A single lysine on one of the target's helices was ringed by the antibody's light chain, which met it with backbone hydrogen bonds, an aromatic ring and a salt bridge. The target was a tetratricopeptide repeat protein from Cytophagaceae, possibly just one domain of it, and the binder was an antibody Fv.

Target sequence: MNRREIILSEIKENPQNPFNYYLLAVEERSSGSITSSIEILYELKLNFPDYHPTYYTLAELLYQSDRNTEATSVAEEGIIKAKDLQLLKVSRELEQLILLND

Starting Fv: VH: QVQLQQSGAELARPGASVKLSCKATGYTLTNSYIQWVKQRPGQGMEWIGAIHLQAGYARYTQKFKGKATLTADKSSSTAFMQLRSLASEDSAVYYCARVGFIFDPNNKLYWGQGTTLTVSS VL: QAVVTQESALTTSPGETVTLTCRSSTGADLKGYFVNWVQEKPDHLFTGLIGGDSNRIPGVPARFSGSLIGDKAALTITGAQTEDEAIYFCALWDIRTAVFGGGTKLTVL

This is the structural model for those sequences.
């Protein structure tokens, strides 16, 4: 089985674990399927809004795809979530991402 | 008891555009995708694409990129599909359906009644 | 991108167990997909049966079960009933998009 198939098998066995969906998005990105990666990350954000790794990776991909307004909106949402979860390092990283793409 | 109510039959000429609707009622739809499927006699079922009613995220099968445009009005819980540059092969019954993605363990699969589109010259 | 193959027709009798199958035309392993099963009755009445390979949709009779067997997805009807006469479609999902099979017409005599 290839890596994508292994990740999908883990999703089938553990459908409530956001990490496996995140791994799928990373795998799609690394294989050049950028649109698929973005769509999976949006699904992850909607279904697991407290899974903070989603926000940075999605915003970064959106910036790289010249979708800057959308990217900033996602990053700002992530900052709010990170602060609510007491993850101040994560919120600073998202703030830096916005500034780097200003 | 979610119901999907589709708009009525359409008759169109080649080259025109048509906009079909699919209204979801009877349930809270905070995390709902509406998919669209084409059925022609003898051609089976073709998946066109899906849209998230709240977020407006749309995705399409490659065949239908440029042919179909999916939009949503979250205030009315209505999904729309616009078909452009109509040709005879676009004559079909079009269904909307709420389908389960693996993110929703309580996902329920509901289908609309279909909208018949006839493209005639 | 894969063509999805189903039996075109099957015949069974009330009380019998029947299995409908679904596979990719390339023979590819279905572990990379999620399989849904949908029932079509006369006048375009569609009802979802199975999602995520084996998860029965709430309200669907227990005689319907979904599984993966080798390189195929299977819909098994244990103790078929006359109202099960219908067309059954499978769909293979890769999270983004889906491909439908051609459908199996099940006759219950």
């Amino acid at each position: 089985m290839n890596r994508r198939e292994i990740i999908l098998s883990e999703i089938k066995e553990n459908p409530q674990n956001p990490f496996n969906y995140y791994l799928l998005a990373v795998e799609e990105r690394s294989s050049g399927s950028i649109t698929s990666s973005i769509e999976i990350l949006y699904e992850l954000k909607l279904n697991f809004p407290d899974y903070h790794p989603t926000y940075y990776t999605l915003a970064e991909l959106l910036y790289q795809s010249d979708r800057n307004t959308e990217a900033t909106s996602v990053a700002e949402e992530g900052i709010i979530k990170a602060k609510d979860l007491q993850l101040l390092k994560v919120s600073r990283e998202l703030e830096q991402l916005i500034l780097l793409n200003d | 008891q979610v119901q999907l109510q589709q708009s009525g039959a359409e008759l169109a000429r080649p080259g025109a555009s048509v906009k079909l609707s699919c209204k979801a009622t009877g349930y809270t739809l905070t995390n709902s995708y509406i998919q669209w499927v084409k059925q022609r006699p003898g051609q089976g079922m073709e998946w066109i694409g899906a849209i998230h009613l709240q977020a407006g995220y749309a995705r399409y099968t490659q065949k239908f990129k440029g042919k179909a445009t999916l939009t949503a009005d979250k205030s009315s819980s209505t999904a729309f599909m616009q078909l452009r540059s109509l040709a005879s092969e676009d004559s079909a019954v079009y269904y909307c359906a709420r389908v389960g993605f693996i993110f929703d363990p309580n996902n329920k699969l509901y289908w609309g009644q279909g909208t018949t589109l006839t493209v005639s010259s | 991108q894969a063509v999805v193959t189903q039996e075109s027709a099957l015949t069974t009798s009330p009380g019998e167990t029947v299995t409908l199958t679904c596979r990719s035309s390339t023979g590819a392993d279905l572990k990379g997909y999620f399989v849904n099963w949908v029932q079509e009755k006369p006048d375009h009445l569609f009802t979802g049966l199975i999602g995520g390979d084996s998860n029965r949709i709430p309200g669907v009779p227990a005689r319907f079960s979904g599984s993966l067997i080798g390189d195929k997805a299977a819909l098994t009807i244990t103790g078929a009933q006359t109202e099960d006469e219908a067309i059954y479609f499978c769909a293979l999902w890769d999270i983004r998009t889906a491909v439908f099979g051609g459908g199996t017409k099940l006759t219950v005599l």

Every structure and every effect on binding came from a prediction model, and none was measured. Binder residues are marked HC (heavy chain) or LC (light chain) and numbered sequentially along each chain; unmarked residues belong to the target. The starting Fv was the first lead.

## Trial 1

LC F34M replaced a ring lying against Leu8, Ile11 and Lys12, while LC D53Y removed the salt bridge to Lys12. The pair ranked lower than the current lead. No reliable pose emerged, but losing both ring and charge around one lysine was a plausible cause.

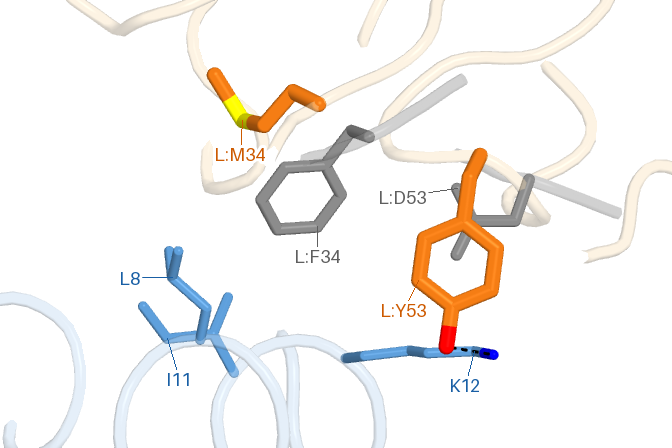
LC F34M and D53Y by Leu8, Ile11 and Lys12, with old side chains gray, new ones orange and target residues blue. In every panel, a dashed line is a polar contact in that particular model; the text follows the consensus of the predictions, so the two can differ.

## Trial 2

HC H52W enlarged a residue touching Leu46, and LC D53Y again removed the acid facing Lys12. Computed binding went down. The pose was uncertain, leaving the shared loss of LC Asp53 only a suspect.

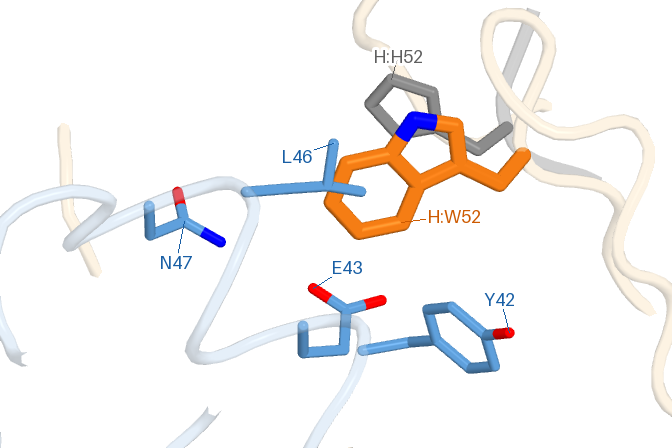
HC H52W, overlaid on the earlier pose, near Tyr42, Glu43, Leu46 and Asn47.

## Trial 3

LC D53F and LC R96E altered the salt-bridge partners of Lys12 and Glu39, respectively. This was predicted to be damaging. The model could not place the variant reliably, though an acid near Glu39 might be repelled.

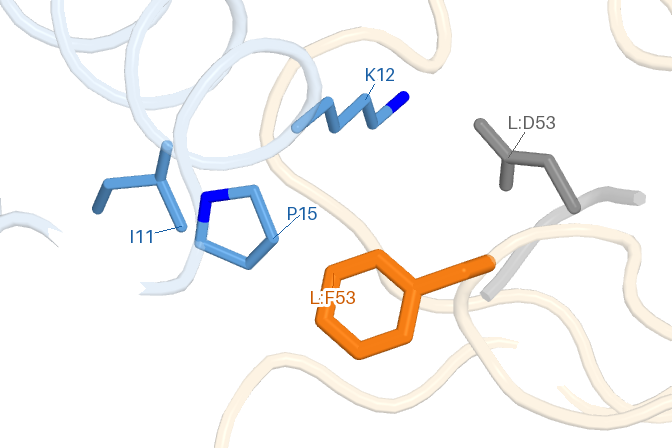
LC D53F, overlaid on the earlier pose, near Ile11, Lys12 and Pro15.

## Trial 4

HC P105L changed a proline resting on Gln16; LC D29G changed a residue without a stable contact. The rank hardly moved, and the lead stayed. HC Leu105 only grazed Pro15, and LC Lys31 gained contact with Glu5.

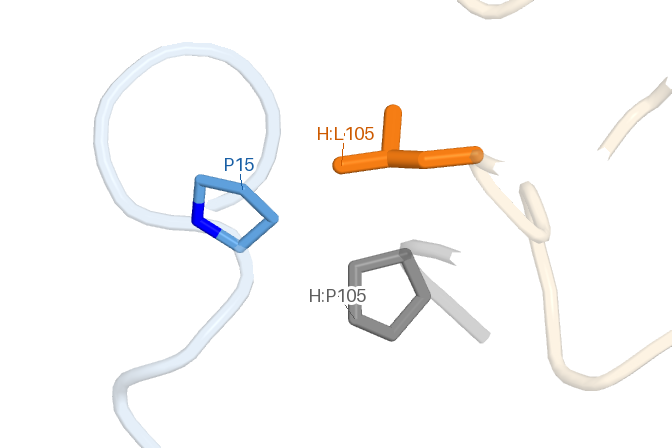
HC P105L beside Pro15, with the old binder overlaid on the new pose.

## Trial 5

HC Ala58 skimmed Glu39, while LC Arg96 paired with that acid and touched Ser36. HC A58T with LC R96K was predicted to be tolerated, without displacing the lead. Lysine preserved the charge, but the pose was too uncertain to confirm a salt bridge.

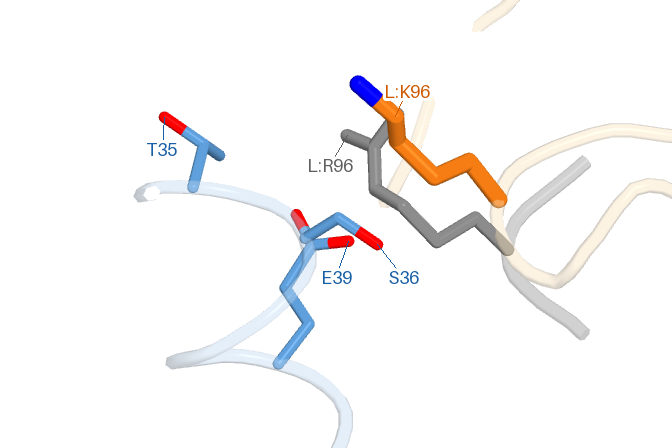
LC R96K near Thr35, Ser36 and Glu39.

## Trial 6

HC Y57R and HC F103I removed the rings lying against Tyr42 and Tyr21, respectively. The variant ranked worse. Lost aromatic packing was a possible reason, with no dependable pose to check it against.

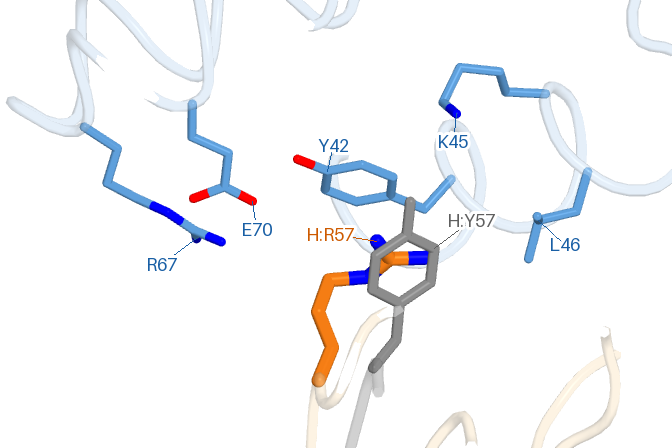
HC Y57R, overlaid on the earlier pose, near Tyr42, Lys45, Leu46, Arg67 and Glu70.

## Trial 7

HC A55L extended an alanine that scarcely reached Leu46, and HC N106Y replaced a residue with no lasting contact. Computed binding rose sharply, making this the current lead. HC Leu55 covered Tyr42, Glu43 and Leu46, whereas HC Tyr106 found no steady partner. Elsewhere, HC Gln54 reached Leu46 and the HC Ile102 backbone hydrogen-bonded to Tyr21. Burying more of this largely nonpolar helix face probably helped, although the leucine was never tested alone.

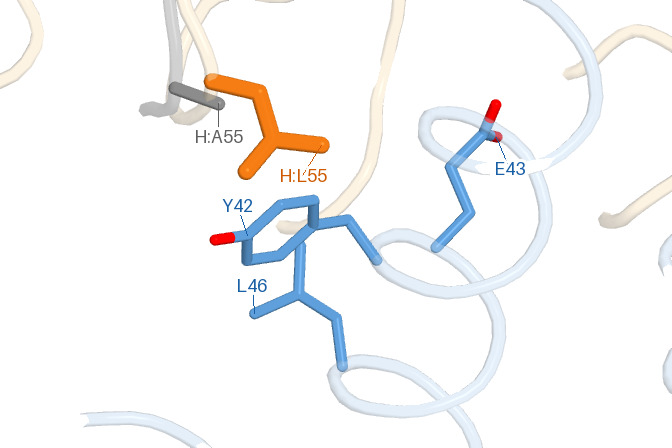
HC A55L by Tyr42, Glu43 and Leu46, with the old binder overlaid on the new pose.

## Trial 8

HC Y57F trimmed the hydroxyl from a ring against Glu39 and Tyr42, and LC R96Y gave up a salt bridge to Glu39. The pair ranked higher and was carried forward. HC Phe57 kept the same partners, while LC Tyr96 lay against Glu28 and Ser36 and hydrogen-bonded to both. A ring with a polar tip may have suited this polar patch better than a flexible cation.

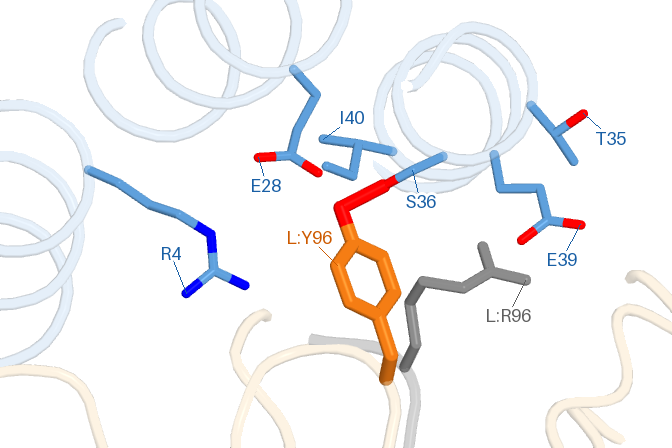
LC R96Y among Arg4, Glu28, Thr35, Ser36, Glu39 and Ile40.

## Trial 9

HC F57G stripped away the ring on Glu39 and Tyr42, while LC D94Y enlarged a residue that brushed Arg4. The model predicted strong destabilization of the complex. LC Tyr94 reached Arg4, Leu8 and Glu28, but the pose shifted, HC Gly57 held nothing, and HC Tyr33 and HC Leu55 lost Glu43. The new contacts apparently could not offset the loosened heavy chain.

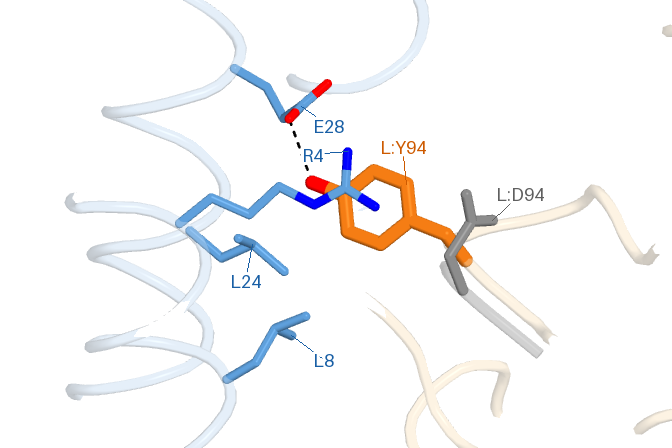
LC D94Y near Arg4, Leu8, Leu24 and Glu28.

## Trial 10

HC F57Y restored the hydroxyl near Glu39 and Tyr42; HC I102P changed a residue that touched Tyr21 and bonded to it through the backbone. Computed binding fell steeply. HC Pro102 moved to Ile11, HC Tyr57 kept only Glu39, and HC Tyr33 and HC Leu55 again released Glu43. Since an earlier lead had carried HC Tyr57, the proline's constrained backbone was the likelier cause.

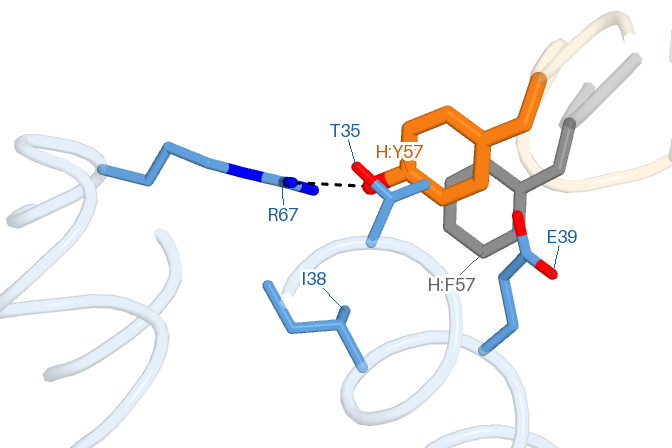
HC F57Y near Thr35, Ile38, Glu39 and Arg67, with the old binder overlaid on the new pose.

## Trial 11

In the current lead, HC Phe103 nestled among Tyr21, Glu43, Leu44, Asn47 and Phe48, while LC Asp94 brushed Arg4. HC F103L with LC D94G ranked much worse. The leucine retained only Tyr21 and Glu43, and the glycine made no stable contact. Leucine was probably too small to fill this partly aromatic pocket.

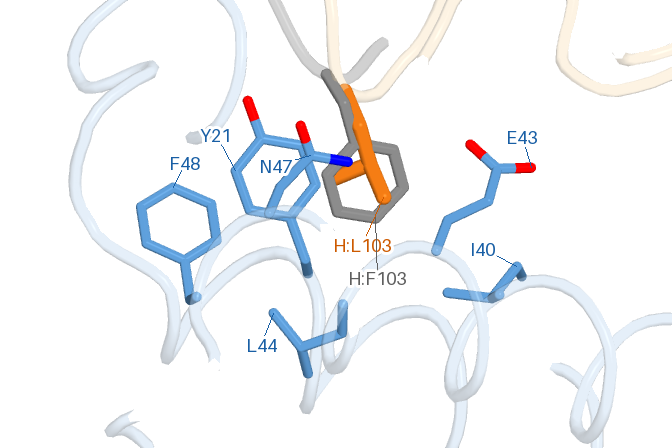
HC F103L among Tyr21, Ile40, Glu43, Leu44, Asn47 and Phe48.

## Trial 12

HC F103P replaced the same pocket-filling ring, and LC G32S added a side chain where glycine skimmed Glu5 and Leu8. The combination was predicted to be highly damaging. LC Ser32 settled against both, but HC Pro103 merely grazed Gln16 and HC Ile102 lost its bond to Tyr21. HC Phe101 moved onto Tyr21 and Glu43, seemingly an inadequate substitute.

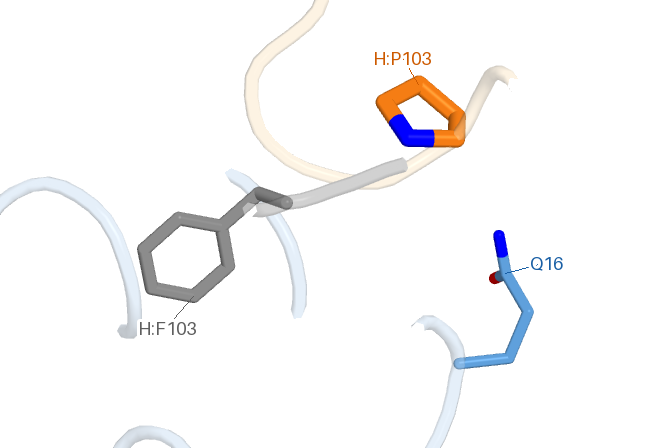
HC F103P beside Gln16, with the old binder overlaid on the new pose.

## Trial 13

HC D104N and HC L109T changed CDR-H3 residues without steady target contacts. They were predicted to be advantageous and entered the current lead. HC Asn104 just reached Asn47, HC Thr109 stayed clear, and LC Tyr96 gained a hydrogen bond to Ser33. These contacts explained little; shedding a negative charge near an acidic target may have helped.

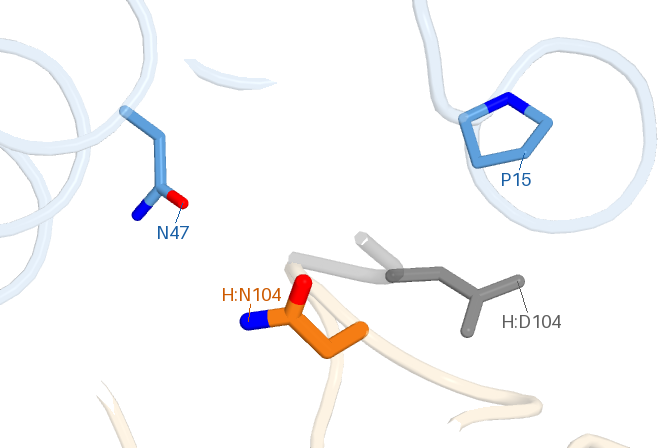
HC D104N near Pro15 and Asn47.

## Trial 14

HC Y106F altered a ring now resting on Pro15. LC Y96H altered one that touched Ser36 and hydrogen-bonded to Glu28 and Ser33. Computed binding was essentially unchanged, so the lead stood. HC Phe106 kept Pro15 and LC His96 kept the Glu28 bond, suggesting that the serine contacts were dispensable.

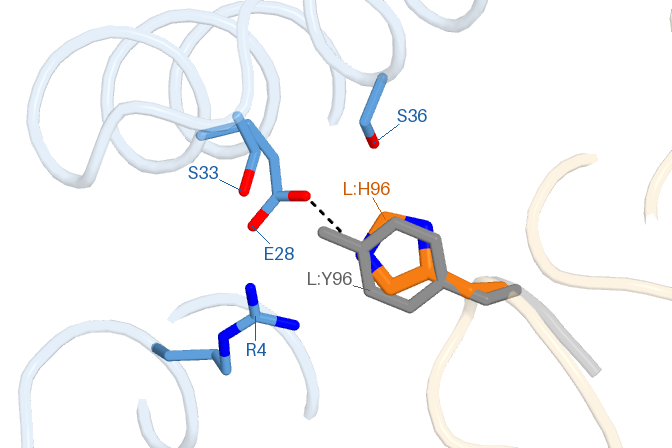
LC Y96H near Arg4, Glu28, Ser33 and Ser36.

## Trial 15

HC F103P again removed the pocket's ring, which now also touched Ile40, while LC D53T neutralized the partner of Lys12. The variant ranked far lower. HC Pro103 made only a backbone hydrogen bond to Tyr21, and HC Ile102 lost its own. LC Thr53 touched Lys12 without a salt bridge. Both the vacated pocket and the missing charge could have contributed.

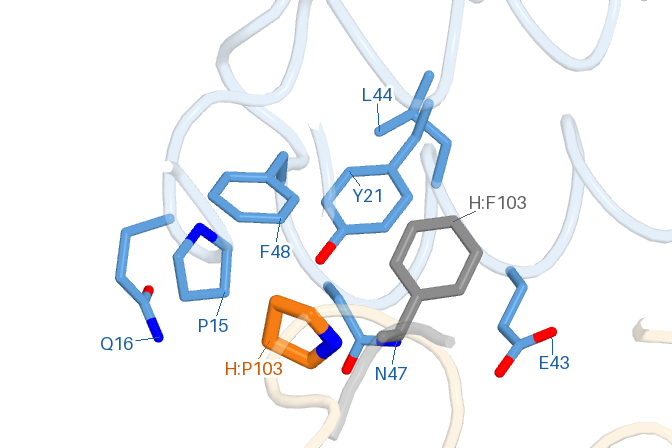
HC F103P near Pro15, Gln16, Tyr21, Glu43, Leu44, Asn47 and Phe48.

## Trial 16

HC Q54I changed a contact with Leu46, and HC L55N made the residue covering Tyr42, Glu43 and Leu46 polar. A large drop in computed binding followed. HC Ile54 still met Leu46, but HC Asn55 hardly reached even Glu43. As in trial 7, this patch appeared to favor a sizeable hydrophobic side chain.

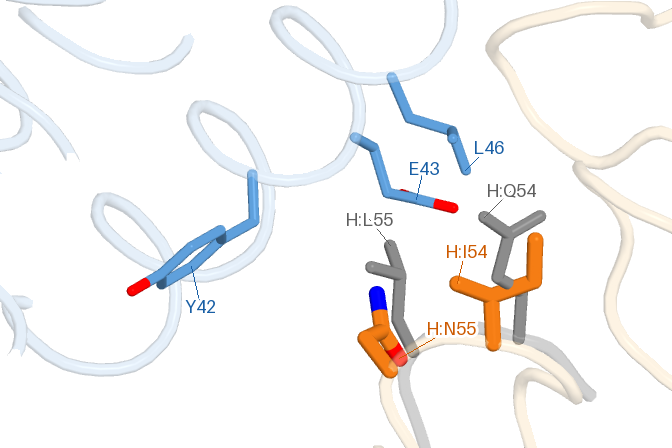
HC L55N and Q54I beside Tyr42, Glu43 and Leu46.

## Trial 17

LC Y33W changed a residue whose backbone bonded to Lys12, and LC F34D replaced the ring on Leu8, Ile11 and Lys12. Together they were predicted to destabilize the complex severely. The backbone bond survived, but LC Asp34 made no lasting contact. Despite the nearby lysine, this surface seemed to need nonpolar cover.

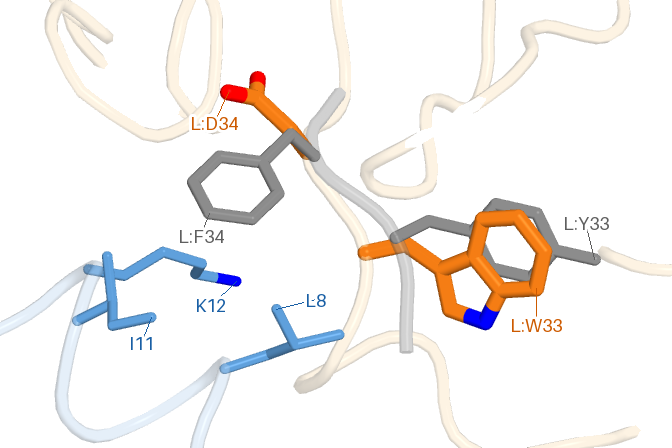
LC F34D and Y33W beside Leu8, Ile11 and Lys12.

## Trial 18

HC I102V shortened the residue on Tyr21, and LC G32E added an acid where glycine skimmed Glu5 and Leu8. The pair ranked worse. HC Val102 still touched Tyr21 but lost the backbone hydrogen bond, while LC Glu32 pressed against Glu5. The missing bond and charge repulsion were both plausible costs.

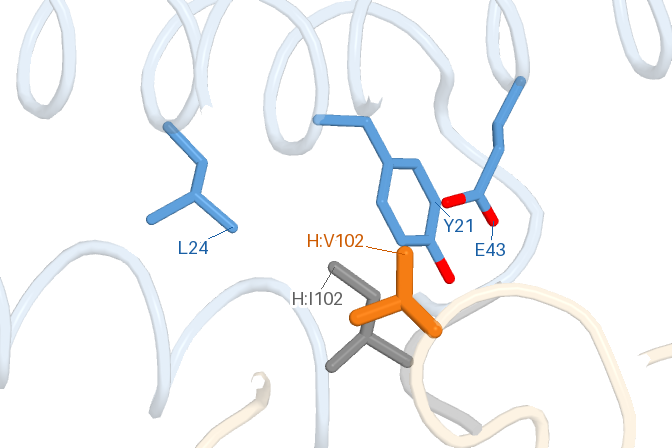
HC I102V near Tyr21, Leu24 and Glu43.

## The final design

The lead from trial 13 was the best overall, ranking far above the start with a confidently predicted interface. It carried HC A55L, Y57F, D104N, N106Y and L109T, plus LC R96Y.

Final Fv: VH: QVQLQQSGAELARPGASVKLSCKATGYTLTNSYIQWVKQRPGQGMEWIGAIHLQLGFARYTQKFKGKATLTADKSSSTAFMQLRSLASEDSAVYYCARVGFIFNPYNKTYWGQGTTLTVSS VL: QAVVTQESALTTSPGETVTLTCRSSTGADLKGYFVNWVQEKPDHLFTGLIGGDSNRIPGVPARFSGSLIGDKAALTITGAQTEDEAIYFCALWDIYTAVFGGGTKLTVL

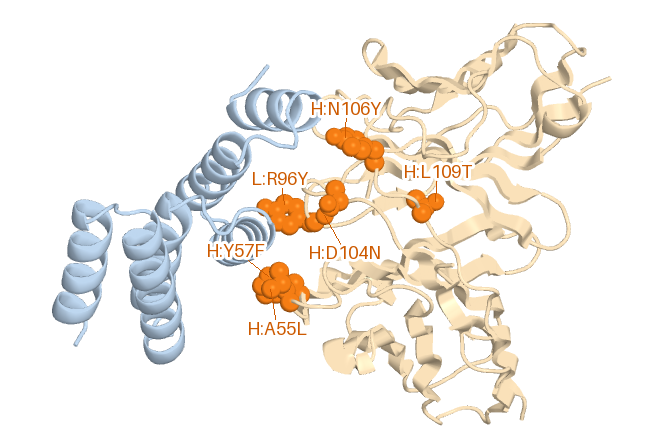
The final complex, with the target pale blue, the binder pale orange and side chains differing from the start as orange spheres.

Mutations always came in pairs, so individual preferences remained inferences. On the heavy chain, the predictions favored a large aromatic at HC Phe103, in the pocket lined by Tyr21, Leu44 and Phe48, with HC Ile102 bonded to Tyr21 beside it. They also favored hydrophobic HC Leu55 and a ring at HC Phe57 along the helix bearing Tyr42 and Leu46, with HC Tyr33 holding Glu43.

On the light chain, they favored aromatic LC Phe34 over Leu8 and Ile11, acidic LC Asp53 against Lys12, and a polar ring, tyrosine or histidine, at LC position 96 to bond with Glu28. The changes to avoid, by these predictions, were prolines at HC positions 102 and 103, smaller or more polar replacements for the hydrophobic anchors, loss of the charge facing Lys12, and an added acid beside Glu5.